# Recognition of an Enterobacterales integrase by a minibinder

An arginine stood out on one helix of the target, an integrase from Enterobacterales. Its side chain offered a positive charge for a carboxylate to pair with and a long, flat-tipped surface for a ring to lie against. Serines flanked it, and the wider site included histidines, further basic residues and glutamates.

Target sequence: MNFVEGCKSVQEVKAVATELLKQGKGLTLYRDAWLLGYELMLRVSDLRSIRYDDIKGDHLVLSQQKTGESIRVRLTDTAKRIIAARREANPDHVYLLQLDSHRSKGKPVSRSKLHEEISYAGEKLGLNLSTHSMRKSKPTIGYDNGEDIAVISKALGHKSLSSTLHYIGATQRKVDDFSDKYSLEGLL

Starting minibinder, 68 residues: MITLEEVAEKISDLYRNYKKYFSEEIFYERFNELMEVKKTANEEEKKEIKRLMRMLDEVDDKERARLA

Co-folded model of the target and the binder:
């Protein structure tokens, strides 16, 4: 059970976004949630809690319930465009990812609905995805492309590198590659 | 092999005791159990599964609100 649930490339992230838009039947919400979670590396619970009032200039500021510390995340240009488009389309919404229905008004999209949409899009693409994939994809892609694990760990707010390696599903193959890269084979 | 009745009991217990038991992992365990039961569910059972899914989401929202 050490497989990686994150996308392995930006192309896969884009493919999932396209599929979520198709699935949305006129709603952009599922694609927007996926892209925002990817861009900002947020847990689904934090993503669902974003109010438009939490946007302060170029930053998103949220309170973390477990630590009492604020999450302060710089908004990428992509995140800004999505936020602006959603605000224009839904001027009366309080939550960035609000989903109004007959049964629920004024509330963000549910965790189960996001998970259902993401896993279904993944299934159609041959990918094993969940709501965790939003937060996992950028670190997974970065790690696989040689980004410093310590930088990734800090971006995720992890206290240990072991937690980050487990989180992104690092494999024995990376250890083997490292060993081979600095081998004395051919020098002796 | 979990039955609808078994998962309903687990979700009801979670709903009553969410401060003690709830975690993201438990949420997805119950979600997956509901989806497994749904594969062979009749129409009446599918209605119950929808109700249970709403209960599970309510627990998630209550825990989020408690920790905010």
């Amino acid at each position: 059970m050490n497989f990686v649930e994150g996308c392995k490339s930006v192309q896969e992230v884009k493919a999932v976004a396209t599929e979520l838009l198709k699935q949305g039947k006129g709603l952009t919400l599922y694609r927007d949630a996926w892209l925002l979670g990817y861009e900002l590396m947020l847990r689904v619970s934090d993503l669902r809690s974003i109010r438009y009032d939490d946007i302060k200039g170029d930053h998103l500021v949220l309170s973390q319930q477990k630590t009492g510390e604020s999450i302060r995340v710089r908004l990428t240009d992509t995140a800004k465009r999505i936020i602006a488009a959603r605000r224009e389309a839904n001027p009366d919404h309080v939550y960035l990812l609000q989903l109004d229905s007959h049964r629920s008004k004024g509330k963000p999209v549910s965790r189960s609905k996001l998970h259902e949409e993401i896993s279904y899009a993944g299934e159609k693409l041959g990918l094993n995805l969940s709501t965790h994939s939003m937060r996992k994809s950028k670190p997974t892609i970065g790690y696989d492309n040689g980004e410093d694990i310590a930088v990734i760990s800090k971006a995720l707010g992890h206290k240990s590198l072991s937690s980050t390696l487990h989180y992104i599903g690092a494999t024995q193959r990376k250890v083997d590659d490292f060993s081979d890269k600095y081998s004395l084979e051919g020098l002796l | 092999m979990i039955t609808l009745e078994e998962v309903a009991e687990k979700i009801s217990d979670l709903y009553r005791n969410y401060k003690k038991y709830f975690s993201e992992e438990i949420f997805y365990e119950r979600f997956n159990e509901l989806m497994e039961v749904k594969k062979t569910a009749n129409e009446e059972e599918k209605k119950e599964i929808k109700r249970l899914m709403r209960m599970l989401d309510e627990v998630d929202d209550k825990e989020r609100a408690r920790l905010a």

All structures and binding effects described here were computed, and none was measured.

In the starting model, the binder met that arginine, Arg111, with Glu24, Phe27 and Tyr28 from its second helix and Asp60 from its third. Next door, binder Asp57 hydrogen-bonded to target Ser112. In each round, a script chose mutations and applied them to the best binder so far, called the working design, against which the variant was then compared.

## Round 1: M53F

M53F gave a worse predicted binder. Met53, on the binder's third helix, had rested against target Ser112, whereas the phenylalanine found no lasting contact. In this setting, a flexible methionine may have reached the small serine more easily than a rigid ring could. The starting sequence remained the working design.

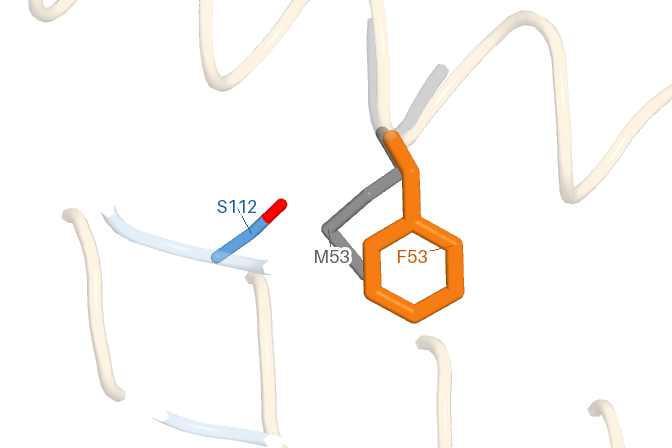
M53F beside target Ser112, with the old side chain in gray, the new one in orange and the target in blue. Each close-up shows one of several predicted models, with close polar atoms joined by dashes; some don't hold up in repeat predictions, and the text doesn't count them.

## Round 2: E24D, Y28D and R64L

Given E24D, Y28D and R64L, the binder was predicted to bind the target better. On its second helix, Asp24 kept the glutamate's salt bridge to target Arg111, gave up the packing against Arg111 and His132, and hydrogen-bonded to Ser45. Binder Tyr28 had touched target Arg111, His115 and Thr131, while the much smaller Asp28 hydrogen-bonded to His132.

On the third helix, Arg64 had lain against target Ser45 and Gln65 and paired with Asp46. Leucine settled instead against target Ser49, Tyr95 and Pro108, and binder Asp61 gained a salt bridge to target Lys107. A more negative binder plausibly suited this largely basic site, although no single mutation could be credited. All three were carried forward.

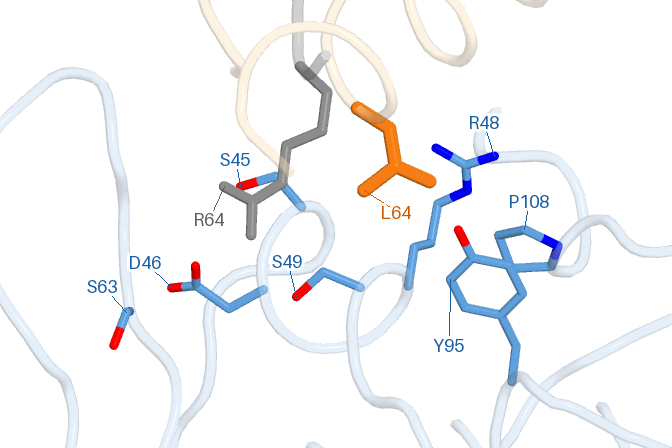
R64L among target Ser45, Asp46, Arg48, Ser49, Ser63, Tyr95 and Pro108.

## Round 3: F27L and D61E

Introducing F27L and D61E lowered predicted binding. On the second helix, Phe27 had spanned target Arg111 and Ser112, but leucine reached only the arginine. On the third, Glu61 kept the aspartate's salt bridge to target Arg48 and lost that to Lys107.

Binder Asp24 picked up contacts along target Arg43 to Ser45, but binder Met53, Asp57 and Asp60 parted from target Ser112, Ser110 and Arg48, respectively. Loss of the broad aromatic ring may have loosened the central packing, though this round could not separate the mutations. The variant was set aside.

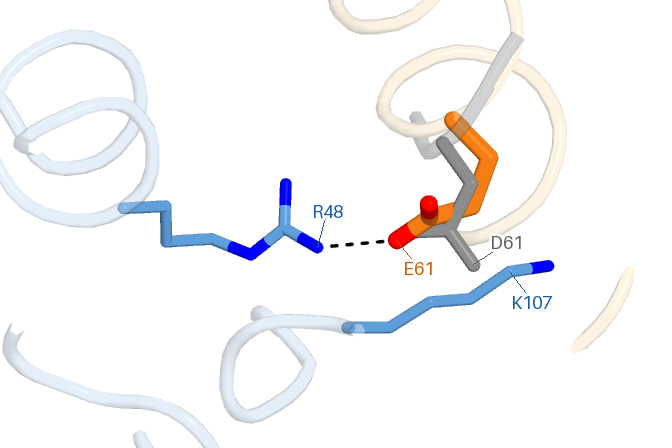
D61E with target Arg48 and Lys107.

## Round 4: M53S and D57Q

For the variant with M53S and D57Q, the computed verdict was a severely impaired binder. It could not be placed reliably on the target, so only the former contacts offered clues.

Both third-helix residues had faced target Ser112, with Met53 packing against it and Asp57 hydrogen-bonding to its backbone and side chain while also touching Ser110. A short carboxylate is well suited to engage a backbone NH and a neighbouring hydroxyl together. The longer, neutral glutamine may have spoiled that fit, and serine at 53 offered little packing surface. Neither mutation was kept.

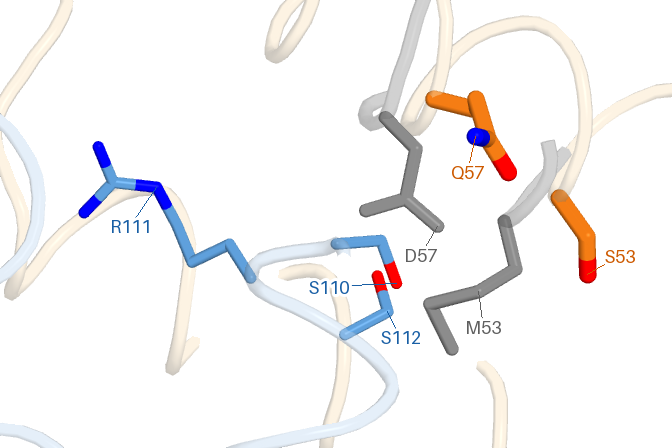
D57Q and M53S near target Ser110, Arg111 and Ser112.

## Round 5: M53F

After M53F, now made alongside the mutations of round 2, predicted binding improved. The local contacts did not explain why, since the ring only grazed target Ser112, where methionine had packed. Further along the third helix, binder Glu63 gained a salt bridge to target Lys66.

The same mutation had been unfavourable in round 1, so its value apparently depended on the surrounding sequence. Phe53 joined the working design.

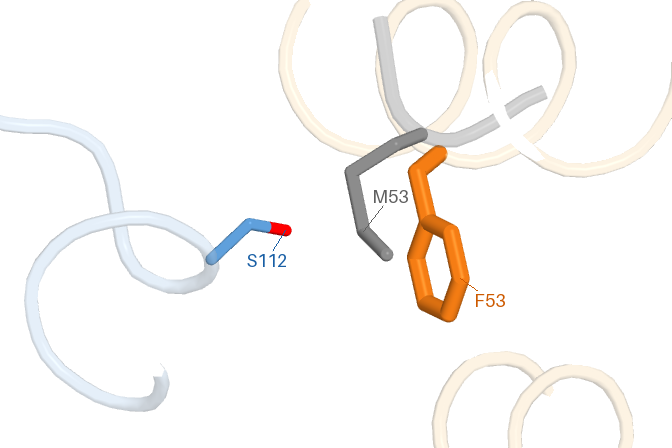
M53F next to target Ser112.

## Round 6: F31M and D61E

F31M with D61E made a better predicted binder. Met31, on the second helix, lay against target Ser112 and His115 as the phenylalanine had. Glu61 retained the pairing with target Arg48 and let go of Lys107.

The binder also shifted on the target. Its Asp24 exchanged the hydrogen bond to target Ser45 for a salt bridge to Lys66 and contact with His132, and its Phe27 came against target Ser112. The backbone of binder Phe22 released target Lys66, and binder Asp57 left target Ser110. A pliable methionine may have permitted this reseating, but neither mutation was tested alone. Both were carried forward.

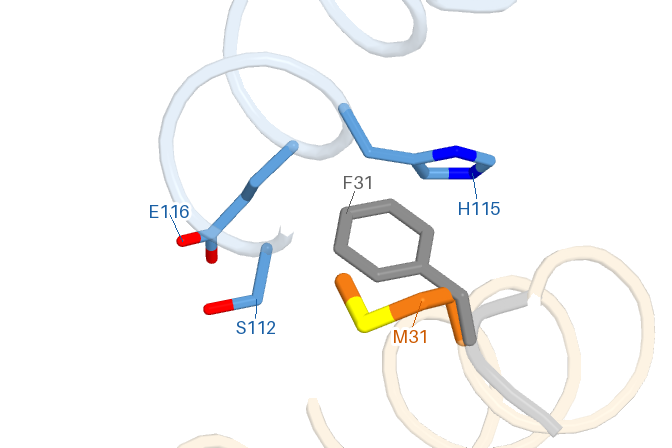
F31M with target Ser112, His115 and Glu116, the old binder superposed on the new pose.

## Round 7: D57S

With D57S, the binder was expected to bind the target far worse. Asp57 had nestled against target Ser112, bonding to its backbone and hydroxyl, and the serine variant had no dependable binding position. Serine can form hydrogen bonds too, but it probably lacked the reach and charge needed here. This single mutation showed how heavily the modelled interface relied on Asp57, which was retained.

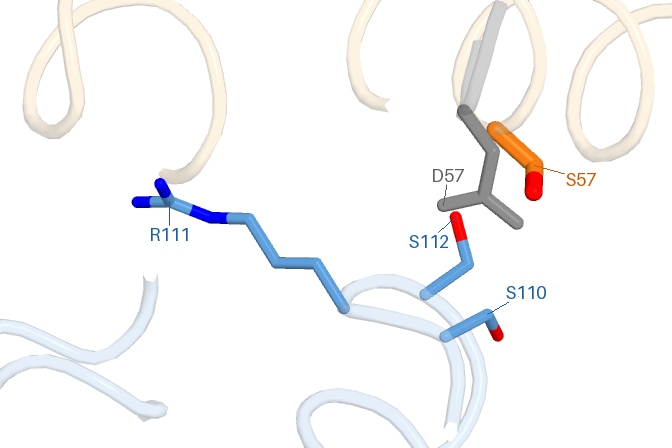
D57S opposite target Ser110, Arg111 and Ser112.

## Round 8: F27M and D57N

Introducing F27M and D57N sharply lowered predicted binding. Asn57 preserved the hydrogen bonds to target Ser112 but no longer packed against it, and Met27 kept Arg111 while losing Ser112. As the binder moved, its Asp24 turned from target Lys66 and His132 toward Arg43 and Ser45, and its Asp28 lost touch with target His115.

Keeping the hydrogen bonds at 57 was therefore not enough. The missing charge, the missing ring at 27 or both could have been responsible. The working design was unchanged.

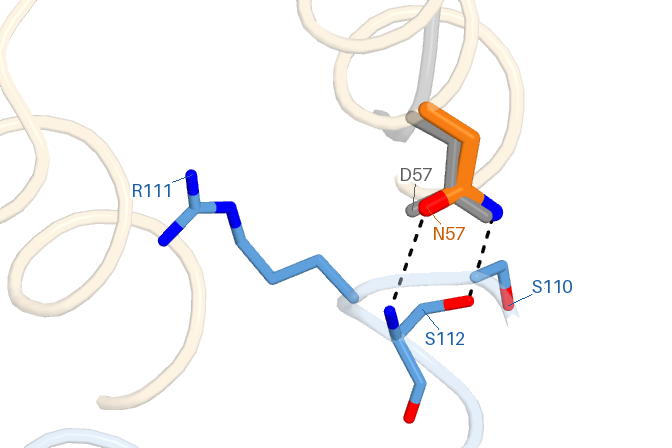
D57N with target Ser110, Arg111 and Ser112.

## Round 9: F22Y, D24K and D28S

The variant carrying F22Y, D24K and D28S was predicted to be a greatly impaired binder, and its placement on the target was uncertain. Phe22, in a binder loop, had merely brushed target Arg111. The aspartates had done more, with Asp24 pairing with target Lys66 and Arg111, and Asp28 engaging Arg111, His115 and His132.

Reversing one charge and removing the other likely replaced attraction with repulsion at this basic patch, although a contribution from the tyrosine could not be excluded. The mutations were discarded.

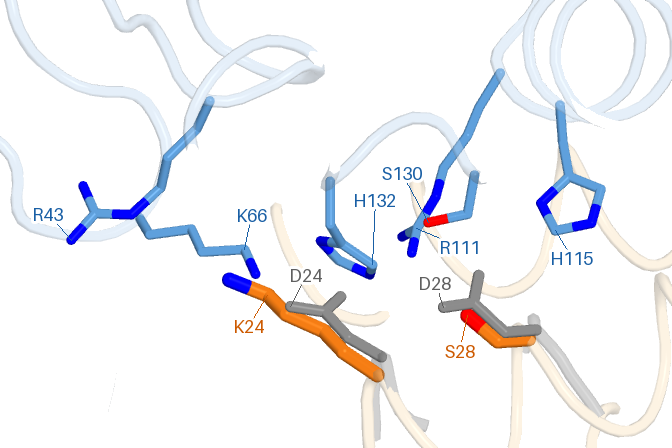
D24K and D28S, superposed on the earlier design's pose, among target Arg43, Lys66, Arg111, His115, Ser130 and His132.

## Round 10: E61K

After E61K, predicted binding remained comparable. Binder Glu61 had formed a salt bridge with target Arg48, while the lysine made no persistent contact. That pairing evidently contributed little, perhaps because it was exposed to water and a lysine could simply turn away. With no clear gain, the working design kept Glu61.

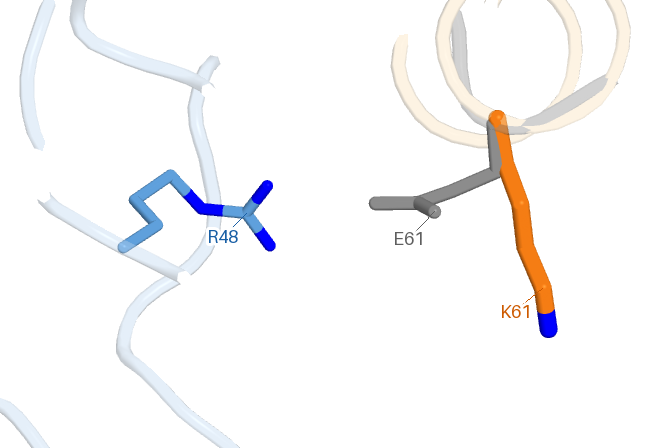
E61K beside target Arg48.

## Round 11: M31F, N32D and D60E

M31F, N32D and D60E together gave a far worse predicted binder, with no trustworthy arrangement of the complex. Previously, binder Met31 had contacted target Ser112 and His115, its neighbour Asn32 had hydrogen-bonded to that histidine, and Asp60 on the third helix had paired with target Arg111.

Earlier designs had accommodated Phe31, which cast some suspicion on the other mutations. Aspartate at 32 removed a side-chain hydrogen-bond donor, and glutamate at 60 may have carried its charge past the best position for the arginine. The causes stayed unresolved, and none of the three was adopted.

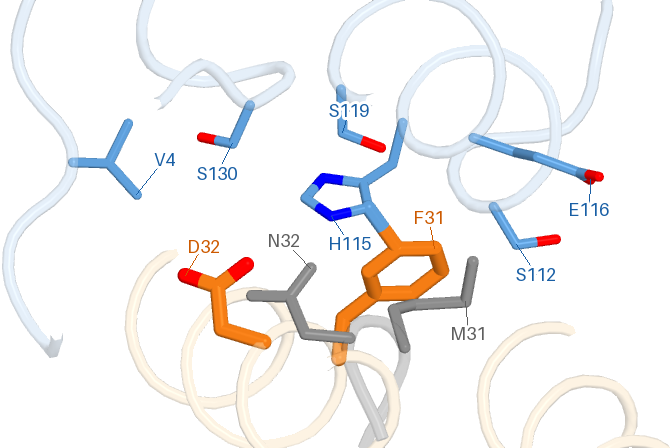
M31F and N32D with target residues including Ser112, His115, Glu116 and Ser119.

## Round 12: F27I, D28R and M31F

Given F27I, D28R and M31F, the binder was expected to bind much more weakly. No convincing bound position emerged. All three mutations fell on the face of the second helix that had covered target Arg111, Ser112 and His115.

Arginine at 28 put a positive charge where aspartate had paired with target Arg111, making repulsion a reasonable explanation. At 27, isoleucine lacked the flat ring and branched close to the backbone, which may have compounded the problem. The working design stood.

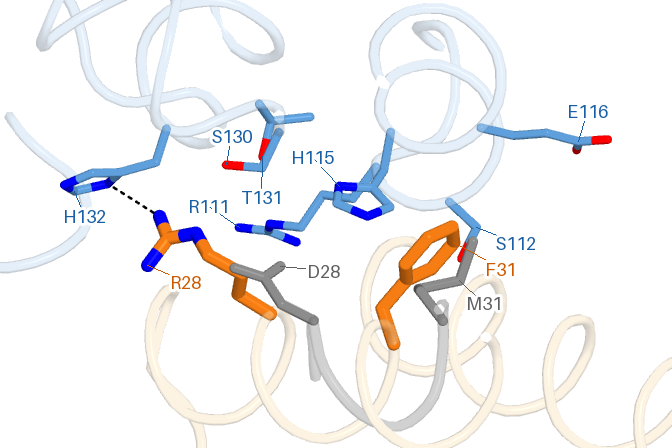
D28R and M31F with target residues including Arg111, Ser112, His115 and His132.

## Round 13: D24G

Introducing D24G greatly reduced predicted binding. Binder Asp24 had formed salt bridges with target Lys66 and Arg111 and leaned on His132, whereas glycine made only glancing contact with Arg111 and His132. Loss of the carboxylate was the likeliest cause, consistent with round 9, though glycine could also have made the second helix less stable. Asp24 stayed.

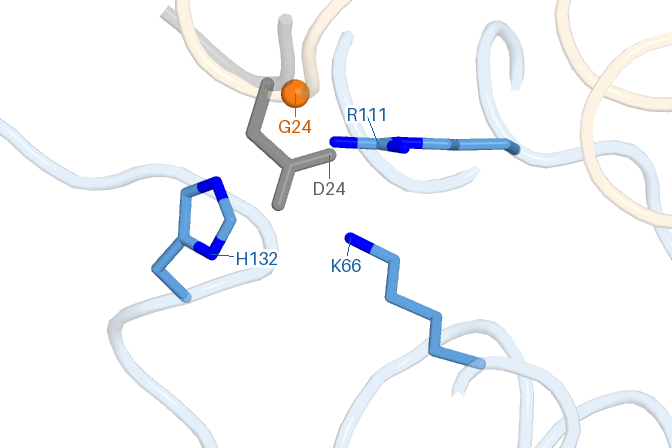
D24G with target Lys66, Arg111 and His132.

## Round 14: F27L

For F27L alone, the computed verdict was a severely impaired binder. Leucine retained contact with target Arg111 but not Ser112, and the binder shifted much as in round 8. Its Asp24 left target Lys66 and His132 for Arg43 and Ser45, and its Asp28 withdrew from target His115.

Every variant lacking Phe27 had fared worse, and this one isolated the position. The ring appeared to hold the second helix where the nearby aspartates could best meet their partners. Phe27 was kept.

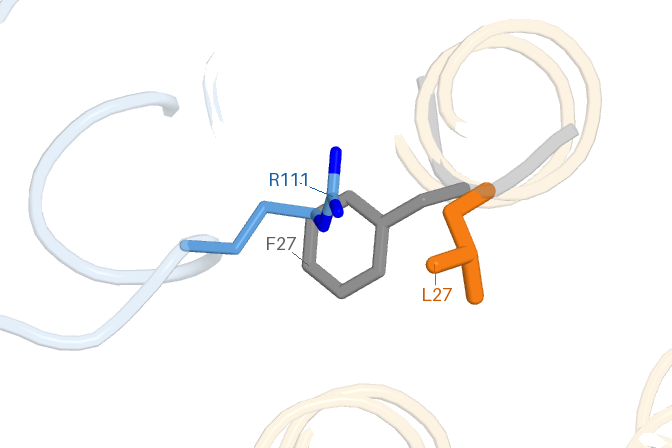
F27L against target Arg111, the old binder superposed on the new pose.

## Round 15: M35R and L64D

After M35R and L64D, predicted binding deteriorated steeply. On the second helix, Met35 had lain across target Glu116 and Ser119. The arginine stayed against Ser119, hydrogen-bonded to it and paired with target Glu123. On the third helix, Leu64 had by now been resting on target Ser45, Gln65 and Lys66, and aspartate held none of them.

The binder moved, separating its Asp28 from target Arg111 and His115 and its Lys38 from target Glu116. The new polar contacts apparently could not offset these losses, for which either mutation might have been responsible. Both were rejected.

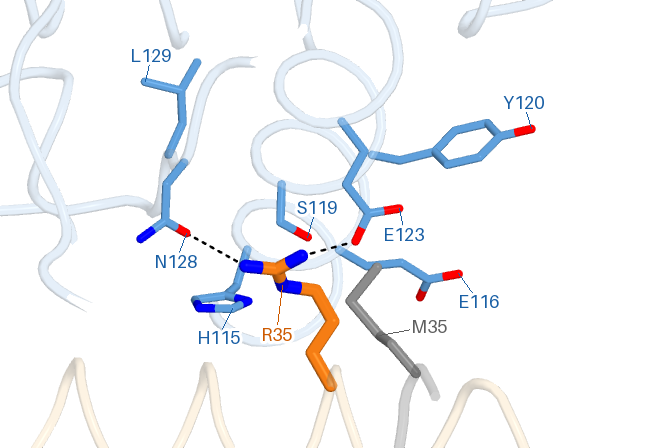
M35R with target residues including His115, Glu116, Ser119, Tyr120 and Glu123.

## The resulting design and the target's preferences

The best design overall was that of round 6, carrying E24D, Y28D, F31M, M53F, D61E and R64L. It was predicted to bind far better than the starting design, and its interface was modelled with confidence.

Final sequence: MITLEEVAEKISDLYRNYKKYFSDEIFDERMNELMEVKKTANEEEKKEIKRLFRMLDEVDEKELARLA

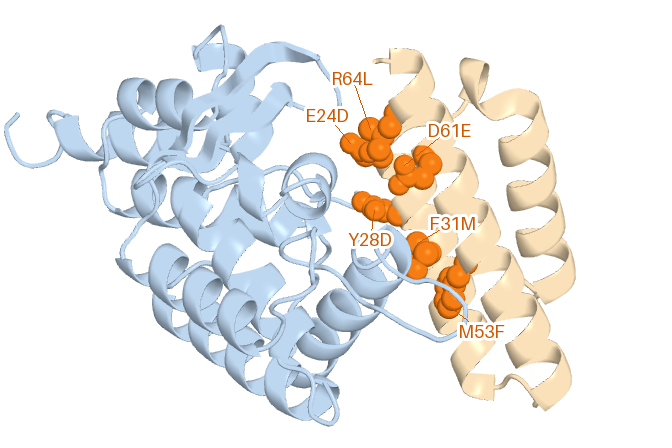
The whole final complex, with the target in pale blue, the binder in pale orange and the side chains that differ from the start as orange spheres.

The predictions favoured a binder built around target Arg111 and Ser112. Single mutations gave the clearest support for aspartate at binder position 57 to grip the serine, phenylalanine at 27 to cover both residues, and aspartate at 24 to link the arginine with target Lys66. Aspartates at binder positions 28 and 60 completed the acidic surround of the arginine, and Asn32 bonded to target His115, although the evidence for these came from combined mutations.

Around this centre, the favoured design packed with nonpolar side chains, namely Met31, Met35, Phe53 and Leu64, with the benefit of Phe53 depending on context. Its Lys38 and Lys39 met target Glu116 and Glu123 but were never varied, while position 61 tolerated either charge.

The predictions argued against positive charges at binder positions 24 and 28, neutral replacements for Asp57 and nonaromatic replacements for Phe27. They also disfavoured gaining an outlying salt bridge at the expense of packing and of the contacts around target Arg111.